Side-chain preferences of an antibody Fv against NAD(P)H-quinone oxidoreductase subunit I

The surface that the antibody covers is built from two short helical stretches, the loops beside them and a few strand residues. It presents valine, alanine and proline side chains among charged and polar groups. It belongs to a bacterial protein annotated as NAD(P)H-quinone oxidoreductase subunit I, chloroplastic. All structures and outcomes described here are computed, and none is confirmed by experiment.

The target sequence is: MGAAFPMQAANCKQPPGIIVPVVNLKRCEGKADCVPVCPENVFEVRRIDDADFQALGFMNRLKLRVHGMQVAYTPNADACRACGLCVKACPEHAITLTRR

The starting Fv is: VH: QVQLVQSGAEVKKPGSSVKVSCKASGGSLKHSLVSWVRQAPGQGLEYLGWILPSSDITKYNEKFKGRVTITADKSTSTAYMELSSLRSEDTAVYYCARPTDYPGGYGGLGYWGQGTMVTVSS VL: DVVMTQSPLSLPVTLGQPASISCRSSQSFGGSYLLNFLYWFQQRPGQSPRRLIYKASNRDSGVPDRFSGSGSGTDFTLKISRVEAEDVGVYYCMQYLRGPGTFGQGTKLEIK

Folding the sequences together gives this model.
């Protein structure tokens, strides 16, 4: 048996919209791994809003310019069932699940 | 420029298994969703499943659950699809595919391998 | 599962004339961000599929501007404004609202 069987997608654990993902825009680099793994289509990767960009510090703004100004937003957070796949998938560890 | 190169054609007997490889050149598969799609002769496209190699997260088409295993080796930039308990209906061309980089689109199927013909016959 | 239904399945077209391919989804794509999960592919004879359209309406790099995608909700359309000989092949829509994705049946475009 190889190093592992591939991990199955985790089952959604919660009613929708109770525990939702929050994206740390200081860490997010717009790699979008969270988008295809989410079974409820919570995420949209797009150009950062101007207000959010200006709220970042200088170094984070510079980093984001280098990475193309793309970050993940959660327009469908109400559908999130807290399966945790987005947290596992994010290479920058930019996503946490939070009760709202 | 990413290119996906798949292993060669296979002829298999019913009841056996096949493992098709998909190697990326000109880029890594580590942070790419790698998908597997098949096409029976004269038929349409049918999604088998995918893997995200960086985290080993997988998702399978329920039609093939229990018979399909998708894996990846990040160190060699190679993904694998294994289909077990082969039947004649599994005769098809098997493709791997991965997304383009952002912002050119979301994940899924922007680059395609050349295809691997798997023939299941007695 | 989300079922994608294409029409027509066979589409003979005269060179230089427009072509239109319809794709209907069994599940609504609702708001504009869910369109991120609707794609169109072209498969020329003897070749691997090629993505033409992502986000329902965005052309991939190198795709001629005679190709356009549109639609919302459950109804999507791929249009070719003037069919050329190189456009012969099979066209597929695909959804990724529920993974793994599903394809429509395909529409075979032929020159008449």
């Amino acid at each position: 048996m190889g190093a592992a069987f591939p991990m199955q997608a985790a089952n959604c654990k919660q009613p929708p919209g109770i525990i939702v993902p929050v994206v740390n825009l200081k860490r997010c680099e717009g790699k979008a791994d969270c988008v295809p793994v989410c079974p409820e289509n919570v995420f949209e990767v797009r150009r950062i809003d101007d207000a959010d960009f200006q709220a970042l510090g200088f170094m984070n703004r510079l980093k984001l310019r280098v990475h193309g100004m793309q970050v993940a937003y959660t327009p469908n957070a109400d559908a999130c069932r807290a399966c945790g796949l987005c947290v596992k998938a994010c290479p920058e560890h930019a996503i946490t699940l939070t009760r709202r | 420029q990413v290119q996906l190169v798949q292993s060669g054609a296979e002829v298999k007997k019913p009841g056996s298994s096949v493992k098709v490889s998909c190697k990326a050149s000109g880029g890594s598969l580590k942070h790419s969703l790698v998908s597997w799609v098949r096409q029976a002769p004269g038929q349409g496209l049918e999604y088998l499943g995918w893997i995200l190699p960086s985290s080993d997260i997988t998702k399978y088409n329920e039609k093939f659950k229990g018979r399909v295993t998708i894996t990846a080796d990040k160190s060699t930039s190679t993904a694998y699809m294994e289909l077990s308990s082969l039947r004649s209906e599994d005769t098809a061309v098997y493709y791997c595919a991965r997304p383009t980089d952002y912002p050119g689109g979301y994940g899924g199927l922007g680059y395609w391998g050349q295809g691997t013909m798997v023939t299941v016959s007695s | 599962d989300v079922v994608m239904t294409q029409s027509p399945l066979s589409l003979p077209v005269t060179l230089g004339q427009p072509a239109s391919i319809s794709c209907r989804s069994s599940q609504s794509f609702g708001g504009s961000y869910l369109l991120n999960f609707l794609y169109w592919f072209q498969q020329r004879p003897g070749q691997s599929p090629r993505r033409l359209i992502y986000k329902a309406s965005n052309r991939d790099s190198g795709v001629p501007d005679r190709f356009s995608g549109s639609g919302s909700g459950t109804d999507f359309t791929l249009k070719i404004s003037r069919v050329e000989a190189e456009d012969v092949g099979v066209y597929y829509c695909m959804q990724y609202l529920r993974g793994p994705g599903t394809f429509g049946q395909g529409t075979k475009l032929e020159i008449k």

Residues are numbered sequentially along each chain, without an antibody numbering scheme. In the starting model, heavy-chain Leu33 and Trp50 cover target Pro36 and Val37 on one helical stretch, while heavy-chain Ile57 lies against target Leu85, Lys88 and Ala89 on the other. The light chain extends the footprint to target Glu40, Asn41, Pro75 and their neighbours. Each trial is made from, and compared with, the current lead, which is initially this design.

Trial 1 combines heavy-chain H31I and I57T with light-chain R98K, and the variant is predicted to bind far worse. In the current lead, heavy-chain His31 touches target Pro91, heavy-chain Ile57 covers the helix around target Lys88, and light-chain Arg98 forms a salt bridge with target Glu40. Threonine may be too small and polar to replace isoleucine, but the variant cannot be placed reliably and no single swap can be blamed.

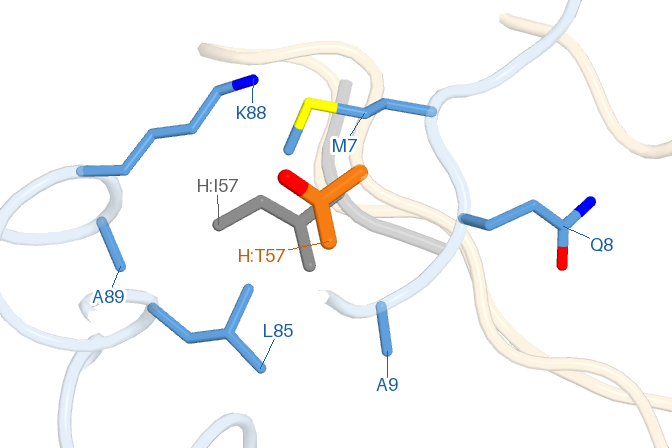
Heavy-chain I57T is overlaid on the earlier pose near target Leu85, Lys88 and Ala89, with the old side chain gray, the new one orange and target residues blue. Throughout, dashed lines are the polar contacts of just the one model drawn; the text follows the consensus of the predictions, so the two can differ.

Given heavy-chain I57L in CDR-H2, trial 2 is expected to leave binding essentially unaltered. Leucine keeps the contacts with target Leu85, Lys88 and Ala89 and also reaches Val37, as suits a hydrophobic residue of the same size. New hydrogen bonds elsewhere, to target Gln70 and the backbone of Pro39, bring no evident benefit, and the swap is not retained.

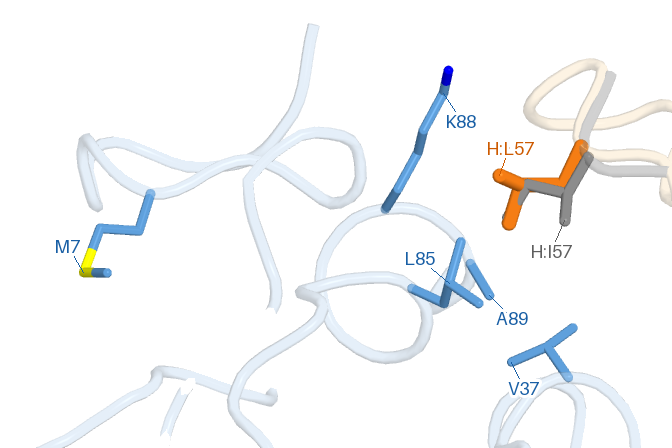
Heavy-chain I57L is shown with target Val37, Leu85, Lys88 and Ala89.

Benchmarked against the current lead, trial 3, with heavy-chain H31D and light-chain Y33M and F37Y, ranks far lower for predicted binding. In CDR-L1, Tyr33 ordinarily rests on target Glu44 and Pro75 and hydrogen bonds to Asn76, while light-chain Phe37 meets target Val35 and Asn41. Methionine gives up a ring and a hydroxyl, and the other swaps add polarity, but without a dependable structure their effects remain unresolved.

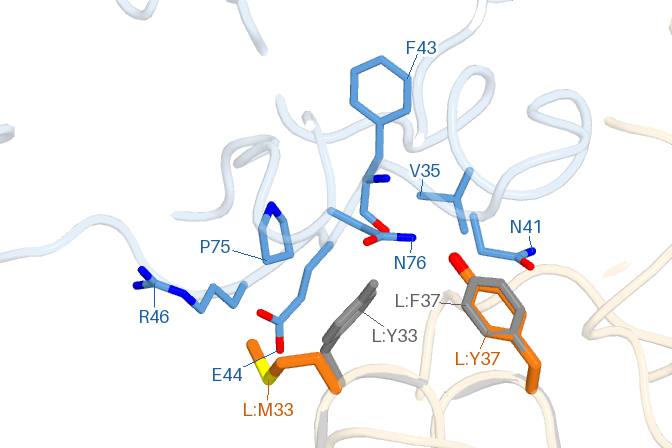
Light-chain Y33M and F37Y are overlaid on the earlier pose beside target Val35, Asn41, Glu44, Pro75 and Asn76.

In trial 4, the predicted effect of heavy-chain L52Y, S55W and Y102M on binding is strongly negative. The original CDR-H2 residues sit close to the target, leucine against its Asp33 and Ala89 and serine against its Lys88, while the CDR-H3 tyrosine touches its Ala32. Two large aromatics may overfill the space under CDR-H2, although no trustworthy complex emerges to show this.

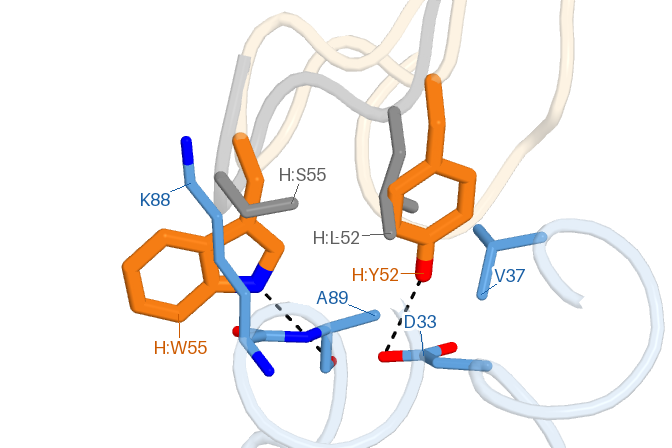
Heavy-chain L52Y and S55W are shown with target Asp33, Val37, Lys88 and Ala89.

For the heavy-chain I51V variant of trial 5, the modelled interface binds much as before. Neither residue at this CDR-H2 position makes lasting contact with the target, which probably explains why losing a methylene matters little. Heavy-chain His31 gains a hydrogen bond to target Asp33, but the current lead stands.

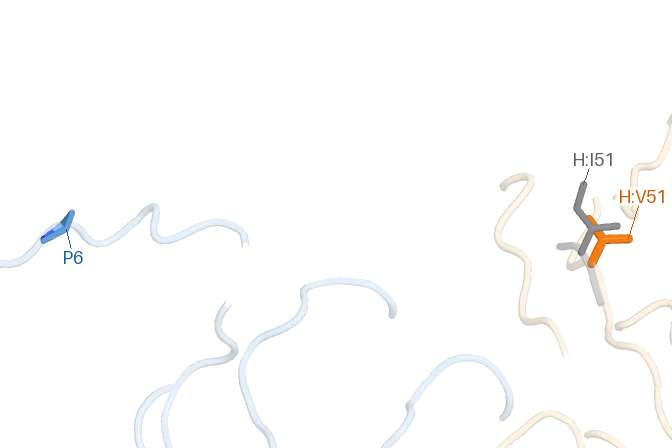
Heavy-chain I51V is shown with target Pro6.

Given light-chain F37L in trial 6, binding is expected to improve. The CDR-L1 phenylalanine presses against target Val35 and Asn41, whereas leucine only grazes them. Reduced contact does not itself explain a gain, though a smaller side chain might let neighbouring loops settle more comfortably. This variant becomes the current lead.

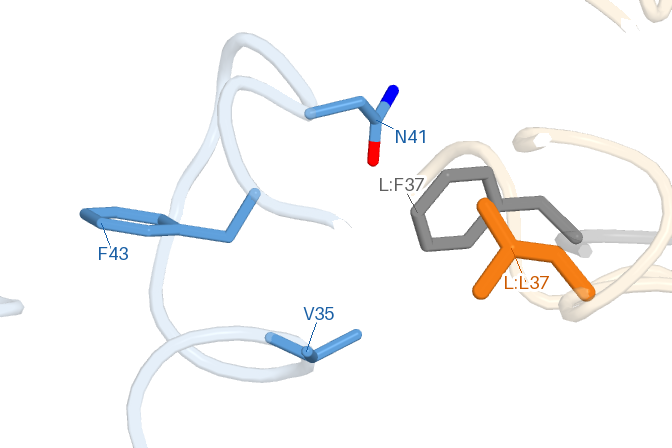
Light-chain F37L is shown with target Val35, Asn41 and Phe43.

Trial 7 introduces heavy-chain S54D, S55L and Y102R, and ranks far below the current lead in predicted binding. Beforehand, heavy-chain Ser54 skims target Ala89, heavy-chain Ser55 meets target Lys88, and heavy-chain Tyr102 lies on target Gln70. The variant has no well-defined placement, so the two new charges and the added bulk in CDR-H2 all remain possible causes.

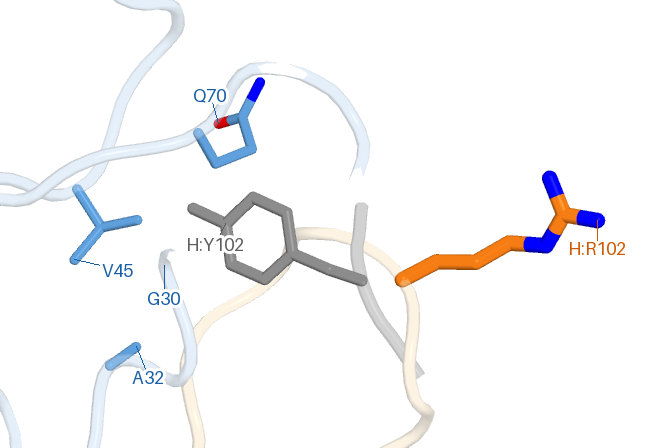
Heavy-chain Y102R is overlaid on the earlier pose near target Gly30, Ala32, Val45 and Gln70.

In trial 8, the computed effect of heavy-chain I57P and Y106R with light-chain Y33N on binding is sharply negative. The antibody adopts a different pose, in which the proline touches target Ala32 instead of the Val37, Lys88 and Ala89 that isoleucine covers. Neither the arginine nor the asparagine holds a stable contact, whereas heavy-chain Tyr106 in CDR-H3 covers target Ala32 and Val35, and light-chain Tyr33 hydrogen bonds to target Asn41 and Asn76. Disturbing three loops together plausibly removes too much support for the original orientation.

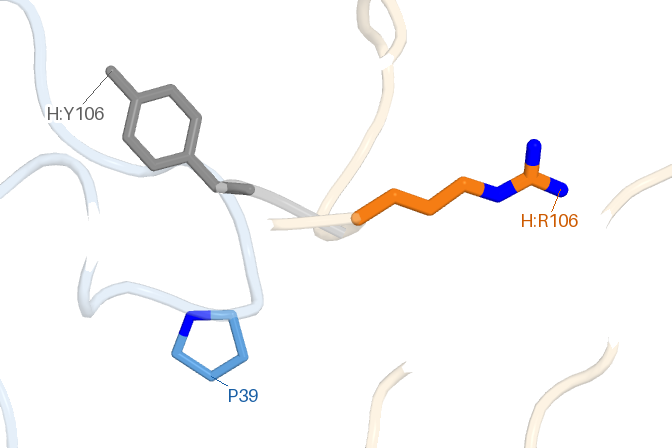
Heavy-chain Y106R is shown near target Pro39, with the old binder overlaid on the new pose.

For trial 9, which joins heavy-chain S54Y and G107N to light-chain Y96S, the interface is predicted to bind better. Where the CDR-H2 serine only brushes target Ala89, tyrosine reaches target Pro91, and aromatic faces generally pair well with proline rings. The new CDR-H3 asparagine lightly touches target Pro36, while the CDR-L3 serine gives up the tyrosine's contact with that residue, and heavy-chain Tyr102 leaves target Gln70. The proline contact is an attractive explanation, but the gain belongs to the three swaps together, and all pass into the current lead.

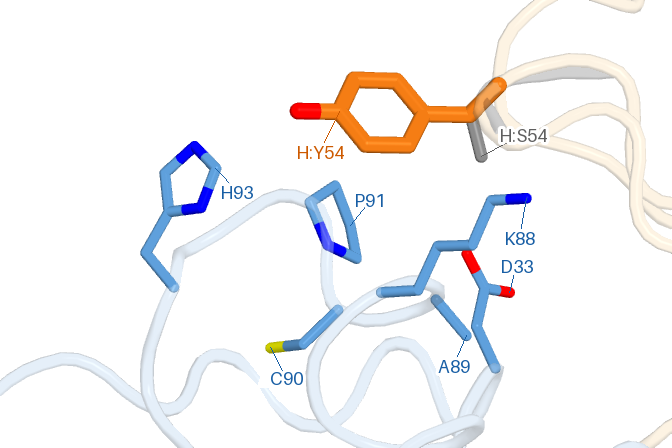
Heavy-chain S54Y is shown with target Asp33, Ala89, Pro91 and His93.

Given heavy-chain L52G and S55T with light-chain L97V, trial 10 is expected to show greatly diminished binding. Glycine removes the side chain that lies against target Asp33. Threonine and valine add branching near the backbone, at positions that respectively touch target Lys88 and hydrogen bond to target Asn41. Any of these could matter, and the modelled complex is too uncertain to distinguish them.

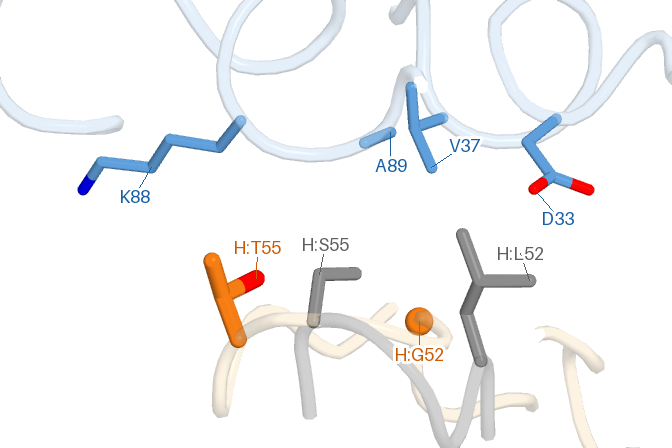
Heavy-chain S55T and L52G are shown with target Asp33, Val37, Lys88 and Ala89.

Set against the current lead, trial 11, with heavy-chain L33I and I57L and light-chain Y33R, ranks about equally for predicted binding. Both heavy-chain swaps preserve their packing, on target Pro36 from CDR-H1 and on target Val37, Lys88 and Ala89 from CDR-H2. Arginine stays against target Pro75 and hydrogen bonds to its backbone, replacing the tyrosine's bond to the backbone of target Asn41. This exchange may offset packing lost at target Glu44 and elsewhere, but none of the swaps is carried forward.

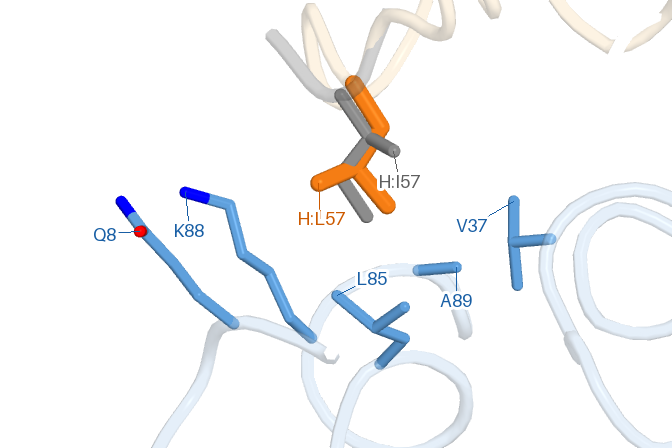
Heavy-chain I57L is shown beside target Gln8, Val37, Leu85, Lys88 and Ala89.

In trial 12, the predicted effect of heavy-chain L52R on binding is strongly negative. Leucine lies against target Asp33, so arginine might seem to offer a salt bridge, yet the variant finds no convincing position on the target. Together with the tyrosine and glycine combinations, this suggests a site suited to a medium-sized nonpolar side chain, whatever the neighbouring charge.

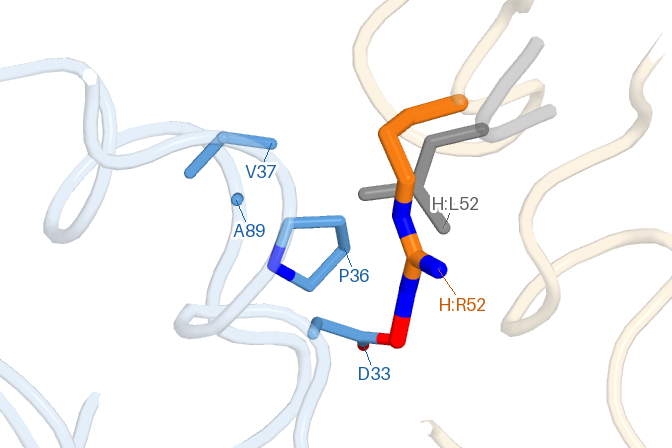
Heavy-chain L52R is shown with target Asp33, Pro36, Val37 and Ala89.

The heavy-chain I57D variant of trial 13 is predicted to bind far worse. Isoleucine covers target Val37, Lys88 and Ala89, and no reliable arrangement is obtained with aspartate. Despite the lysine, this patch appears to act as a hydrophobic surface, where burying a carboxylate would be costly. The tolerance of leucine supports that reading.

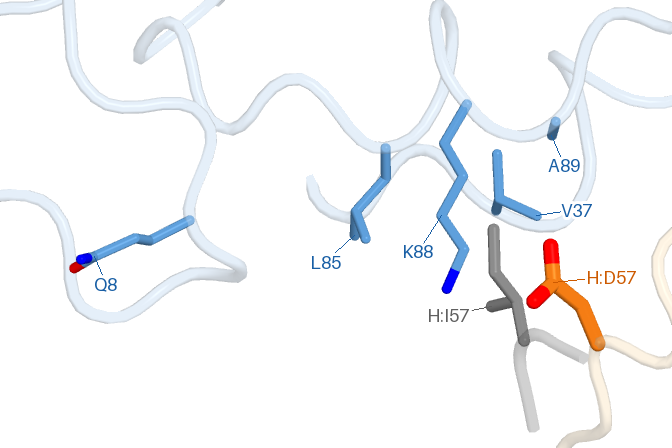
Heavy-chain I57D is shown with target Val37, Leu85, Lys88 and Ala89.

Given heavy-chain Y54F, S55D and Y106N in trial 14, expected binding is greatly diminished. Phenylalanine retains the ring that meets target Pro91, but aspartate places a charge beside target Lys88, and asparagine removes the aromatic surface covering target Ala32, Val35 and Pro36. The latter two changes look more disruptive, though the swaps are not separated and the new contacts cannot be assigned.

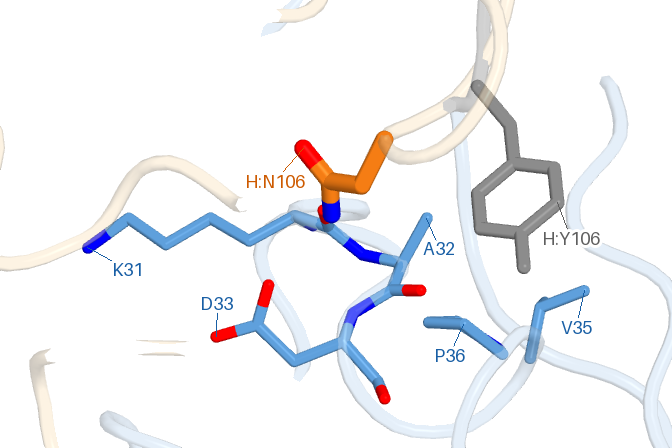
Heavy-chain Y106N is overlaid on the earlier pose near target Ala32, Val35 and Pro36.

Compared with the current lead, light-chain L97I in trial 15 ranks lower for predicted binding. The backbone hydrogen bond from this CDR-L3 position to target Asn41 survives, but heavy-chain Tyr106 loses touch with target Pro36. Branching nearer the backbone may alter how the loops sit, although the contacts alone give no firm explanation.

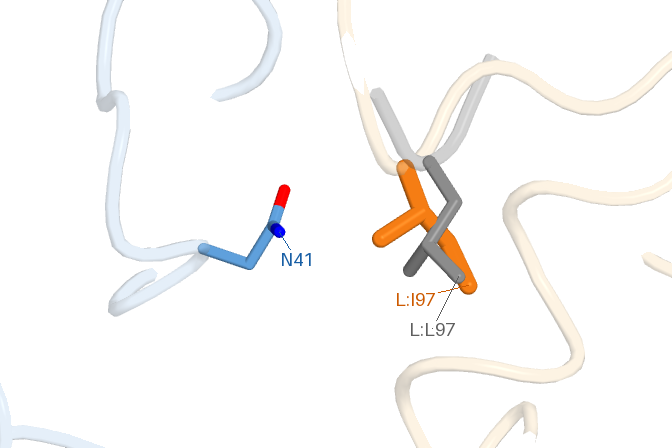
Light-chain L97I is shown with target Asn41.

In trial 16, the computed effect of heavy-chain Y54V on binding is strongly negative. Valine falls short of target Pro91 and makes only glancing contact with Asp33 and Ala89, and a new backbone hydrogen bond from heavy-chain Ser55 to target Lys88 does not compensate. This single swap indicates that the tyrosine matters in the current lead, probably through its reach to the proline.

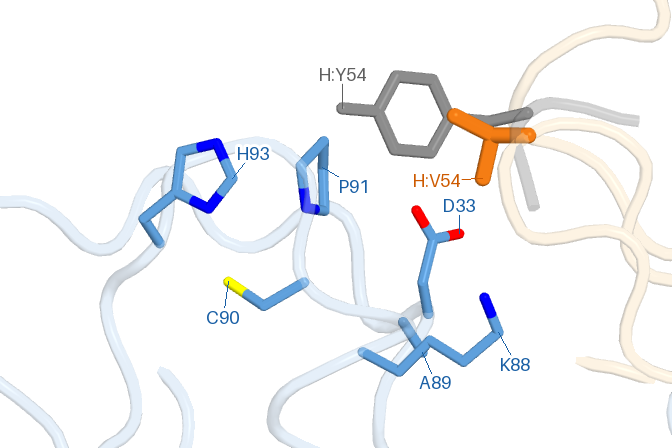
Heavy-chain Y54V is shown with target Asp33, Lys88, Ala89 and Pro91.

For the heavy-chain W50F variant of trial 17, the interface is predicted to bind better. Tryptophan at this CDR-H2 position spans target Pro36 and Val37, whereas phenylalanine touches only Pro36. The pose shifts, bringing heavy-chain Leu52 onto target Pro36 and heavy-chain Ser55 onto target Ala89, while heavy-chain Tyr106 leaves that proline. The smaller ring may allow CDR-H2 to seat more closely, and the swap is kept.

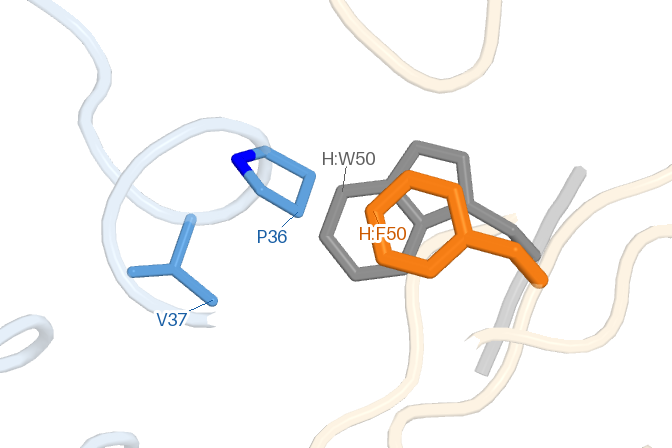
Heavy-chain W50F is shown with target Pro36 and Val37.

The best design overall therefore carries heavy-chain W50F, S54Y and G107N with light-chain F37L and Y96S. Its interface is modelled with confidence, and its predicted binding is far better than that of the starting Fv.

Its sequence is: VH: QVQLVQSGAEVKKPGSSVKVSCKASGGSLKHSLVSWVRQAPGQGLEYLGFILPYSDITKYNEKFKGRVTITADKSTSTAYMELSSLRSEDTAVYYCARPTDYPGGYNGLGYWGQGTMVTVSS VL: DVVMTQSPLSLPVTLGQPASISCRSSQSFGGSYLLNLLYWFQQRPGQSPRRLIYKASNRDSGVPDRFSGSGSGTDFTLKISRVEAEDVGVYYCMQSLRGPGTFGQGTKLEIK

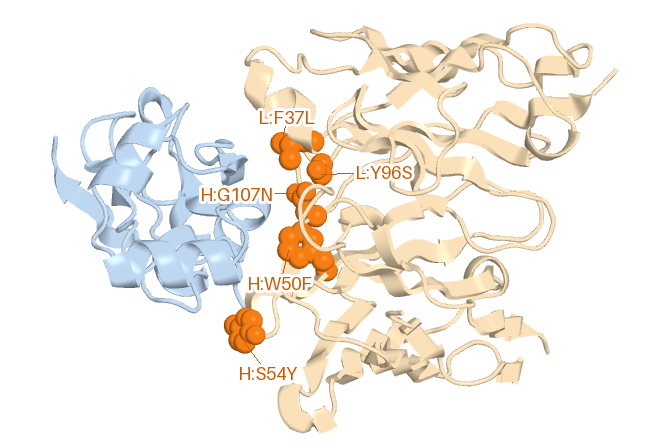
The whole final complex is shown with the target pale blue, the binder pale orange and the side chains that differ from the start as orange spheres.

Against this target, the predictions favor nonpolar packing over the two helical stretches. Heavy-chain Leu33, Phe50 and Leu52 gather around target Pro36, and heavy-chain position 57 covers target Val37, Lys88 and Ala89 with either isoleucine or leucine. Around this centre they favor heavy-chain tyrosines, with Tyr54 on target Pro91, Tyr106 on target Ala32, Val35 and Val45, and Tyr102 on target Gly30, Val45 and Gln70. The evidence is clearest for the first, since the other two are changed only in combinations. On the light chain, Tyr33 and Leu97 hydrogen bond to target Asn41. Arginine appears acceptable in place of that tyrosine, while the leucine is preferred to isoleucine.

The predictions also favor moderate size, with phenylalanine over tryptophan at heavy-chain position 50 and leucine over phenylalanine at light-chain position 37. Serine is the cautious choice at heavy-chain position 55, because every combination that enlarges it fares far worse. The changes most clearly to avoid are shortening heavy-chain Tyr54 to valine and placing arginine at heavy-chain position 52 or aspartate at 57, where a nearby opposite charge on the target seems a poor substitute for nonpolar fit.